# Interface mutations in a minibinder designed against fructose-6-phosphate aldolase

The target was fructose-6-phosphate aldolase from Actinomycetaceae.

Target sequence: MAIYFDSADCAQMRKYASTGVFSGVTSNPTILARQGLCQQDIPELYRTLQEFGFDRLFFQTAGCTESDIEESARQILSLGDDVVVKIPATLEGLSVAAKVTNEGHEVLLTAVYDSTQAAIAGEIGVWGLAPYFCRMRDIGKDPELELKRMARTLSETKTRILAASLRKVEDVSAAFAAGADDVTISLSVAEMLVNNPLSIEALTTFERDGGRI

Starting binder sequence: QLSLEERRQQAEELLQQLLNSSGNYSPEESQLFDEIYEQMEFFDELAAAARQIRARGGDNDDAADALAEYQGYLDAVLDRMFQLLYEILERRQ

Modelled complex:
Amino acid sequence: MAIYFDSADCAQMRKYASTGVFSGVTSNPTILARQGLCQQDIPELYRTLQEFGFDRLFFQTAGCTESDIEESARQILSLGDDVVVKIPATLEGLSVAAKVTNEGHEVLLTAVYDSTQAAIAGEIGVWGLAPYFCRMRDIGKDPELELKRMARTLSETKTRILAASLRKVEDVSAAFAAGADDVTISLSVAEMLVNNPLSIEALTTFERDGGRI
Amino acid sequence: QLSLEERRQQAEELLQQLLNSSGNYSPEESQLFDEIYEQMEFFDELAAAARQIRARGGDNDDAADALAEYQGYLDAVLDRMFQLLYEILERRQ
Repeated sequence: MAIYFDSADCAQMRKYASTGVFSGVTSNPTILARQGLCQQDIPELYRTLQEFGFDRLFFQTAGCTESDIEESARQILSLGDDVVVKIPATLEGLSVAAKVTNEGHEVLLTAVYDSTQAAIAGEIGVWGLAPYFCRMRDIGKDPELELKRMARTLSETKTRILAASLRKVEDVSAAFAAGADDVTISLSVAEMLVNNPLSIEALTTFERDGGRI
Repeated sequence: QLSLEERRQQAEELLQQLLNSSGNYSPEESQLFDEIYEQMEFFDELAAAARQIRARGGDNDDAADALAEYQGYLDAVLDRMFQLLYEILERRQ
């Protein structure tokens, strides 16, 4: 079970890097753009994040054609052994995912909206797939049911469920309970997860009762 | 009556105003901004998918049904975007 940051804000992530609570970082073109970054900035971003001691770093391919996706995937994978390439679950993306997985590389199938996509992920043997939990709800699906179906489909495989699109701490707990192996969350959700106000108040009370404050 | 595209642009403009008017965000405001960005990305994906359905299917009944469904999703996503933007405005009063 791992918790990842879904961010490219290195300054904010540095605050948590030494705690051992967070296992790595995911990003996508939208997240990069929020930090003024583009695809060409990925190698420098990788070097910065590698200094934080994370276990896994995820970067998403560019391009729409099989050849463009493959070129992008190979550039990303060349960064290091701690890299997982994120590939959108289109026909072209699935073709590239199958190819690089057969070569021993780790792939996360992303932009997943339907539990039937888990069967394809498991058949290819990718490292994982990333269901968009809250986005599934936005289009009228039951994301907990979808995750339960994915977990059952993948139960005899090594393919992991890394739930994305989690908007509040309750979504994190719901995703894990439904069978996610891992989650990726924004910095704001991460802050709320590790800073429960009742836990903080309990510590203050204990220190007061213990005569230290 | 504003089109989907016009409403999307208005949401973007309001977001930029809110980002520029404060340099320090509470954790609660940061969660609202995070969801707004996600909804904008989702809107753009849905809009692109709807354009492809229209270009390929044109006038068949299955394409028309799919486009109507996507119209509903696009409206709901915009409504949610504005709800979040207005919540940030309300908190700042």

All structures and effects on binding described here were computed from models of the complex, and none was measured.

1. The Q31K, E38D, Y73M variant was predicted to bind less well than the starting design, which served as the first baseline. In the binder's second helix, Gln31 had rested against target Ser188 and Met192, while Glu38 had formed salt bridges with target Arg135 and Arg167 and a hydrogen bond with Ser165. Tyr73, in the third helix, had lain against target Ile139. The variant could not be placed reliably, and no single mutation could be blamed.

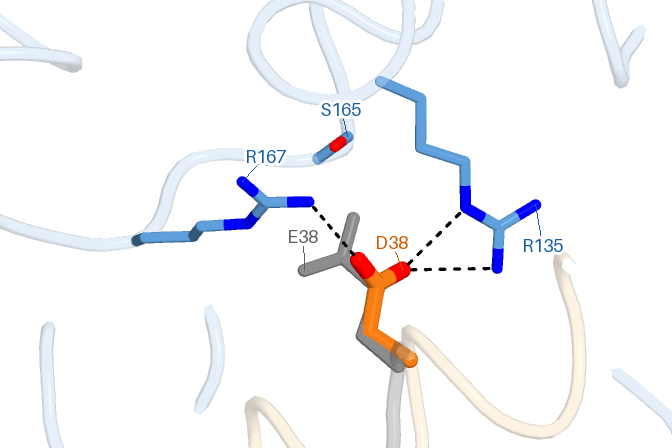
The E38D site with target Arg135, Ser165 and Arg167, showing the old side chain in gray, the new one in orange and target residues in blue. These views use one predicted model apiece and draw its polar contacts as dashes; the text counts only contacts that most of the models share.

2. According to the model, E38D alone likely had no effect on binding. The shorter aspartate kept the salt bridges to target Arg135 and Arg167, and a backbone hydrogen bond with Arg135 appeared as the bond to Ser165 was lost. Charge therefore seemed to matter more than reach, and this mutation alone was unlikely to explain the first result.

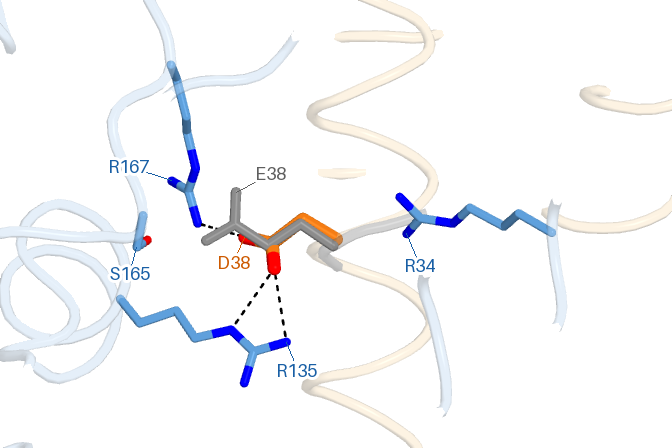
E38D with target Arg34, Arg135, Ser165 and Arg167.

3. Y73W was judged neutral for predicted binding. The larger ring lay against target Ile139, as the tyrosine had. Elsewhere, binder Glu41 gained a hydrogen bond to target Asn28, while binder Glu38 no longer packed against Arg135. The starting design remained the baseline.

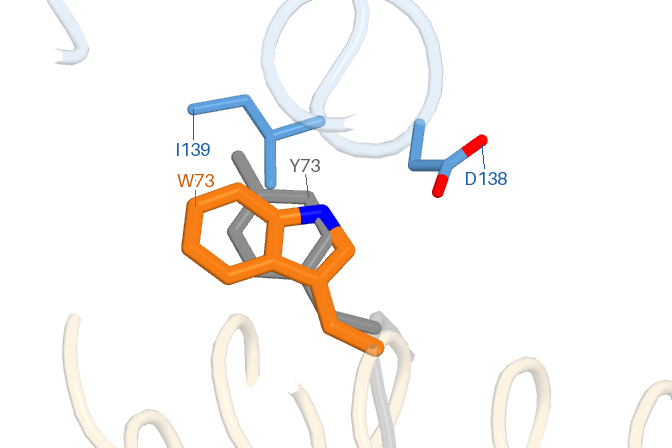
Y73W with target Asp138 and Ile139.

4. The combination of P27L, E41F and Y73I was probably a looser binder than the baseline in the model, and it had no dependable placement. Binder Pro27 had only grazed target Ser188 and Met192, whereas Glu41 had hydrogen-bonded to target Thr30 and paired with Arg135. Phenylalanine can do neither, which offered one plausible cause. The change at position 27 and the loss of the ring beside target Ile139 could also have contributed.

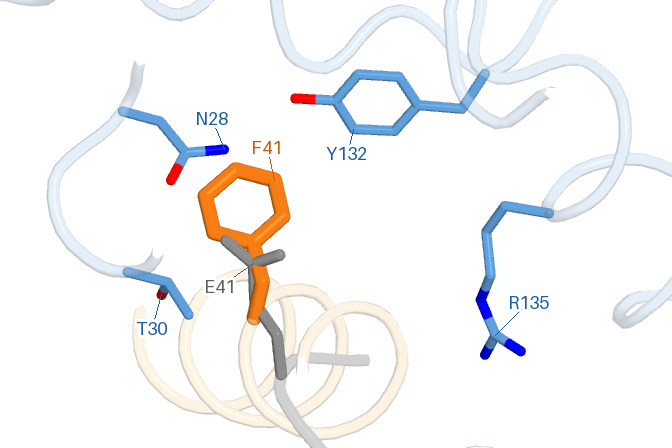
E41F with target Asn28, Thr30, Tyr132 and Arg135.

5. With F42I, the predicted grip on the target was far looser than before. Phe42, in the binder's second helix, had nestled among target Tyr113, Arg135, Asp138 and Ile139, and its replacement left no reliably modelled complex. Because isoleucine is also hydrophobic, the site appeared to need more than a nonpolar group, perhaps the breadth and flat face of an aromatic ring.

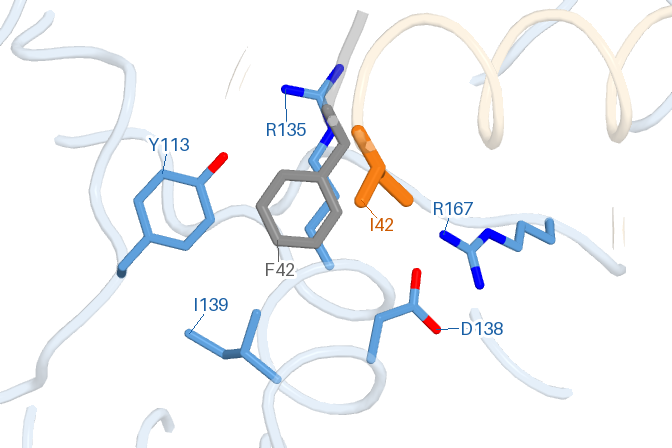
F42I with target Tyr113, Arg135, Asp138, Ile139 and Arg167.

6. The E45K variant was predicted to bind much more weakly, and its position on the target was uncertain. Binder Glu45, about a helical turn beyond Phe42, had made a hydrogen bond with target Tyr113 and a salt bridge with Arg135. Reversing the charge presumably turned the attraction to that arginine into repulsion.

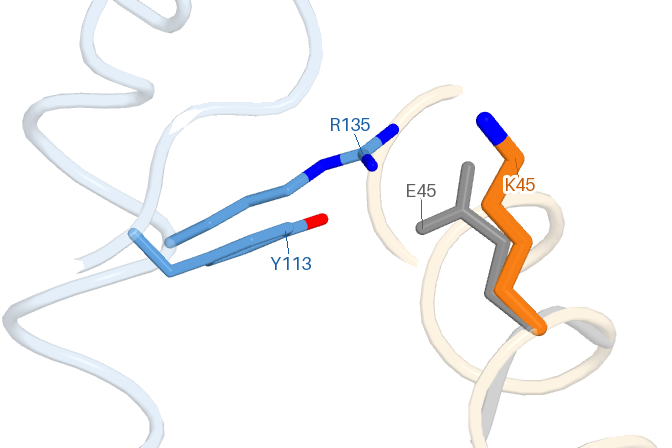
E45K with target Tyr113 and Arg135, the variant being superimposed on the earlier design's pose.

7. The model indicated that E35R, E38Y and F42Q together likely diminished binding. The binder adopted a different pose, in which none of the new side chains held a consistent contact. Gone were the salt bridges of binder Glu35 with target Arg167 and of Glu38 with Arg135 and Arg167, along with the packing of Phe42. Removing both acids and the ring probably spoiled the match to this basic surface, although their separate effects were unresolved.

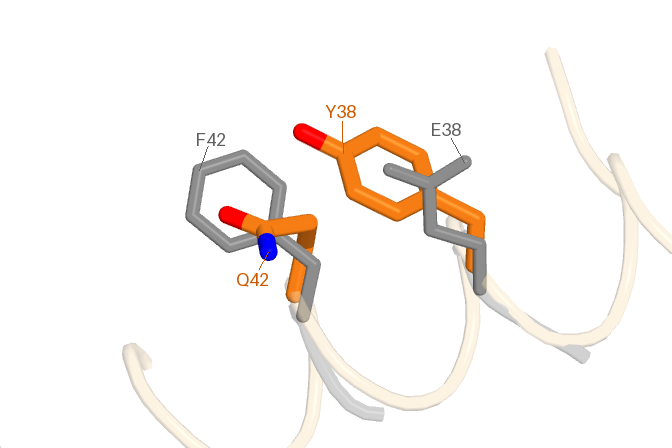
F42Q and E38Y, with the old binder superimposed on the new pose and no target residue near enough to be drawn.

8. Q39R represented a predicted gain for binding and became the baseline. Gln39, in the binder's second helix, had hydrogen-bonded to target Asp138, whereas the arginine lay against target Arg167 despite their shared charge. Binder Arg80 also came near target Lys168, and the salt bridges from binder Asp34 to target Arg34 and from binder Glu35 to Arg167 disappeared. Arginine side chains can stack, but these contacts did not readily explain the gain.

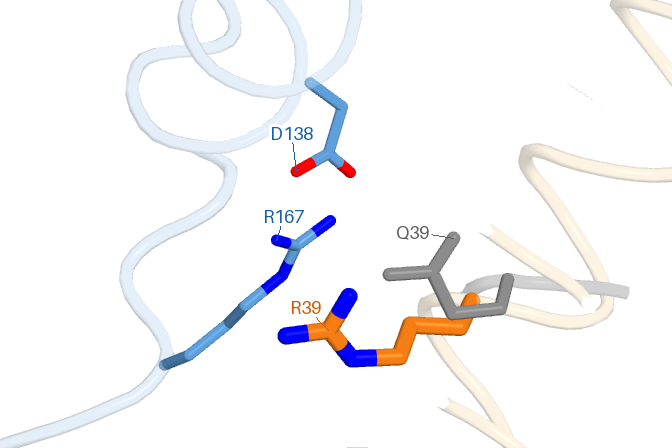
Q39R with target Asp138 and Arg167.

9. Y37E was probably looser than the new baseline, by prediction, and was not retained. Binder Tyr37 had packed against target Arg34, which the glutamate hardly reached despite its complementary charge. Hydrogen bonds from binder Asp34 to target Ser186 and from binder Glu38 to Ser165 were also lost. In this background, the ring may have helped to seat the second helix.

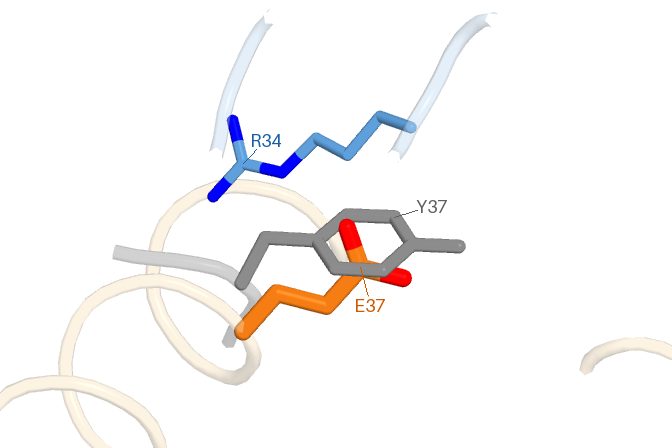
Y37E with target Arg34.

10. When Y73W was added to the Q39R baseline, the predicted grip was tighter than before, and the mutation was carried forward. Binder Tyr73 had here both packed against target Ile139 and hydrogen-bonded to its backbone, whereas tryptophan kept only the packing. The broader ring may have covered the isoleucine better, but the contacts did not show why the same mutation had been neutral in variant 3.

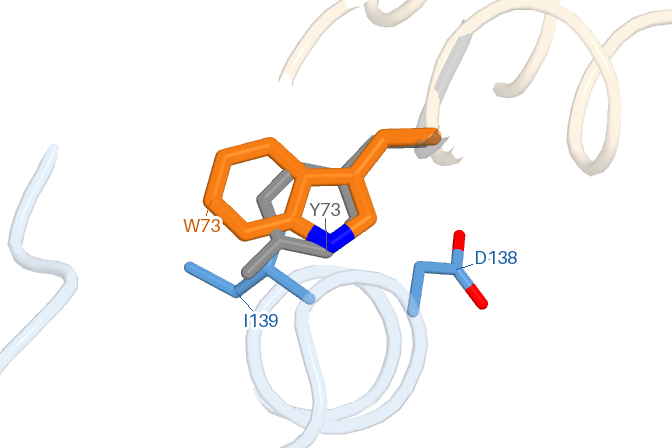
Y73W with target Asp138 and Ile139.

11. The E38D variant of this baseline was predicted to bind about equally well and was not adopted. Aspartate preserved the salt bridges to target Arg135 and Arg167 and the hydrogen bond to Ser165, though not the packing against Arg135. A salt bridge that binder Arg39 made with target Asp138 in the baseline was lost. Once again, either acid seemed adequate.

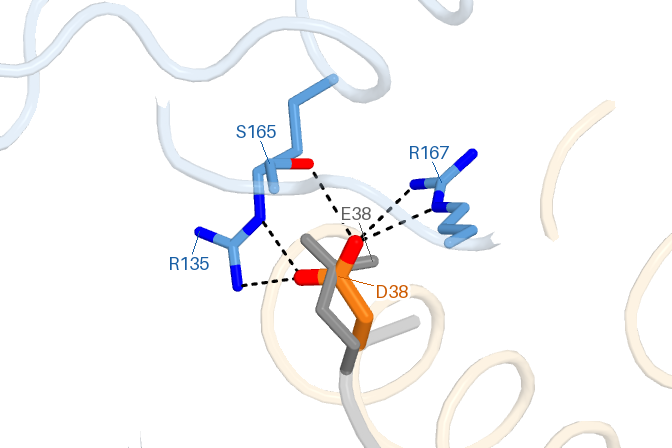
E38D with target Arg135, Ser165 and Arg167.

12. In the model, Q31V likely left binding unchanged. Binder Gln31 had hydrogen-bonded to the backbone of target Arg167 and touched Met192, while valine rested against Ser188 instead. Exchanging a polar contact for a small nonpolar one at no evident cost suggested a tolerant position, and the baseline kept its glutamine.

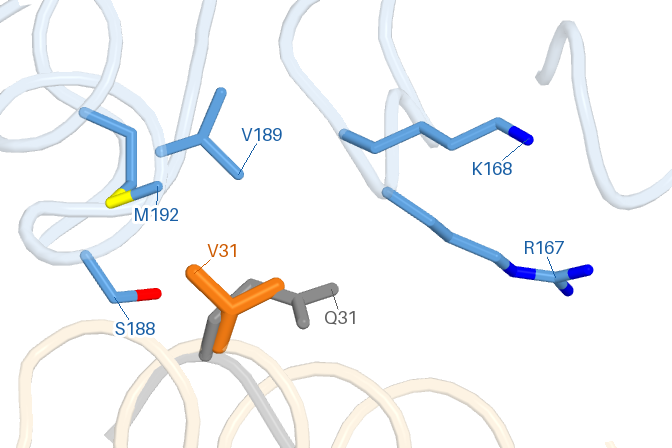
Q31V with target Arg167, Lys168, Ser188, Val189 and Met192.

13. Together, E38D, V77L and R80A amounted to a predicted gain, and all three entered the baseline. Binder Asp38 reproduced the contacts of the glutamate. In the third helix, Leu77 reached target Asp138 where valine had made no lasting contact, and Ala80 removed a positive charge from beside target Lys168. Binder Glu41 gained a salt bridge with target Arg34 but stopped packing against Arg135, Glu45 settled against target Tyr113, and Arg39 lost its salt bridge with Asp138. Since E38D alone had been neutral, added packing or relieved repulsion was the likelier cause, although neither V77L nor R80A was tested separately.

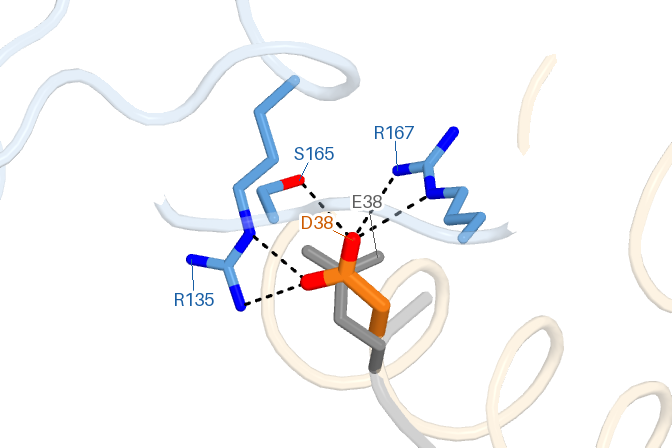
E38D with target Arg135, Ser165 and Arg167.

14. E35S was probably indistinguishable from the baseline in predicted binding and was set aside. Binder Glu35 was by now touching target Arg167 without a salt bridge, and serine maintained that contact, although binder Gln31 lost its hydrogen bond to the Arg167 backbone. The charge at position 35 thus appeared dispensable in this background.

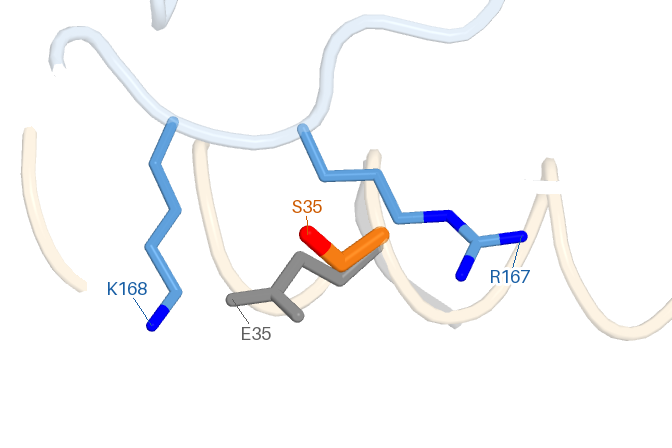
E35S with target Arg167 and Lys168.

15. With Q31L, E35S and Y37E combined, the modelled grip was no tighter or looser than before, and the baseline stood. Binder Leu31 lay against target Ser188 and Val189 in place of Arg167 and Met192, Ser35 only brushed Arg167, and Glu37 had no persistent partner. Binder Asp34 lost its contacts with target Ser186, and Asp38 its packing against Arg135. Y37E had been unfavorable in variant 9, so either the leucine compensated or this baseline depended less on Tyr37.

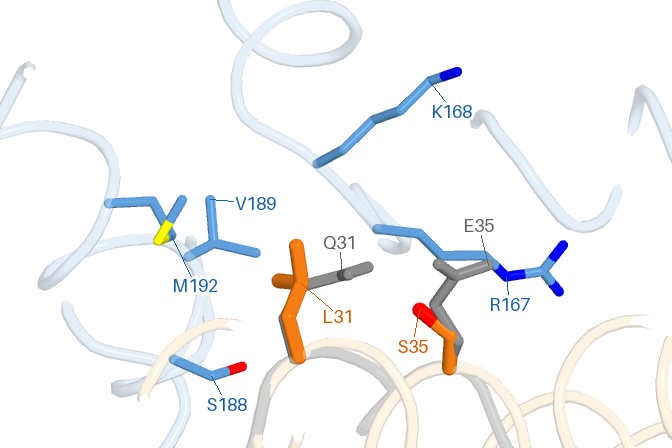
Q31L and E35S with target Arg167, Lys168, Ser188, Val189 and Met192.

16. The S30N variant was predicted to bind about as well as the baseline and was not kept. Serine and asparagine alike made only glancing contact with target Ser188. This position in the binder's second helix seemed too peripheral for a modest polar substitution to matter.

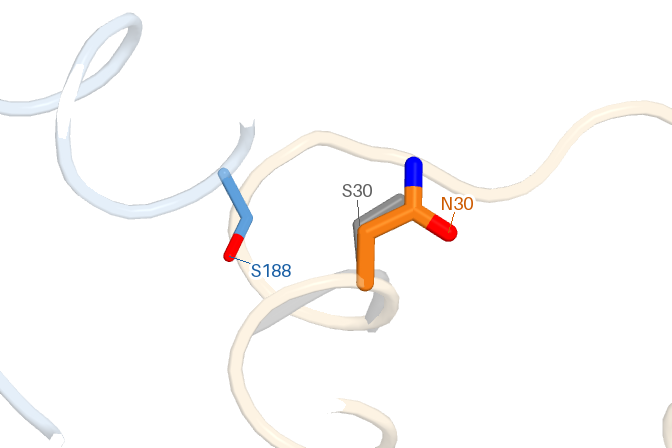
S30N with target Ser188.

The best design overall was variant 13, which carried E38D, Q39R, Y73W, V77L and R80A. Its interface was modelled with confidence, and it was predicted to bind far better than the starting design.

Final binder sequence: QLSLEERRQQAEELLQQLLNSSGNYSPEESQLFDEIYDRMEFFDELAAAARQIRARGGDNDDAADALAEYQGWLDALLDAMFQLLYEILERRQ

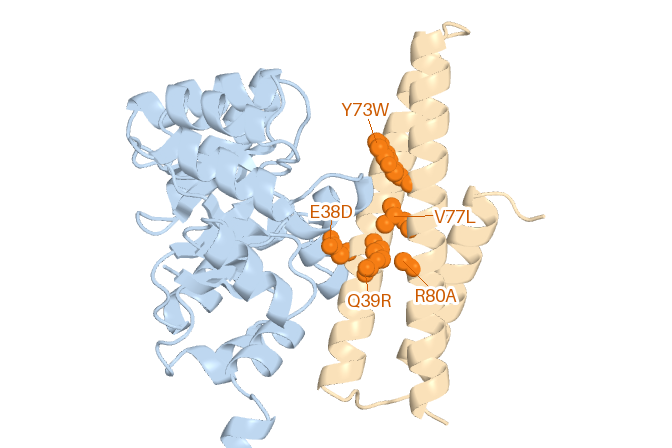
The whole final complex, with the target in pale blue, the binder in pale orange and side chains differing from the start as orange spheres.

Taken together, the predictions favored a helix that presented an aromatic ring flanked by acids to the surface around target Arg135. Binder position 42 was best served by phenylalanine, set among target Tyr113, Arg135, Asp138 and Ile139, and position 45 by glutamate, facing Tyr113 and Arg135. Either acid at position 38 could span target Arg135 and Arg167. Binder Glu41 paired with target Arg34 and Arg135, and binder Asp34 hydrogen-bonded to target Ser186 and Ser188, although neither was tested alone.

Around this core, the models favored arginine at binder position 39 and, in its presence, tryptophan at 73, which joined Leu46 against target Ile139. Leucine at 77, beside target Asp138, and alanine at 80 were favored jointly. Tyrosine remained the safer choice at 37, while positions 30, 31 and 35 accepted some substitutions without benefit. The changes most clearly disfavored were replacing the ring at 42 with a branched aliphatic side chain and placing a positive charge at 45. Combinations that removed the acid at 38 or 41 also fared poorly in the predictions.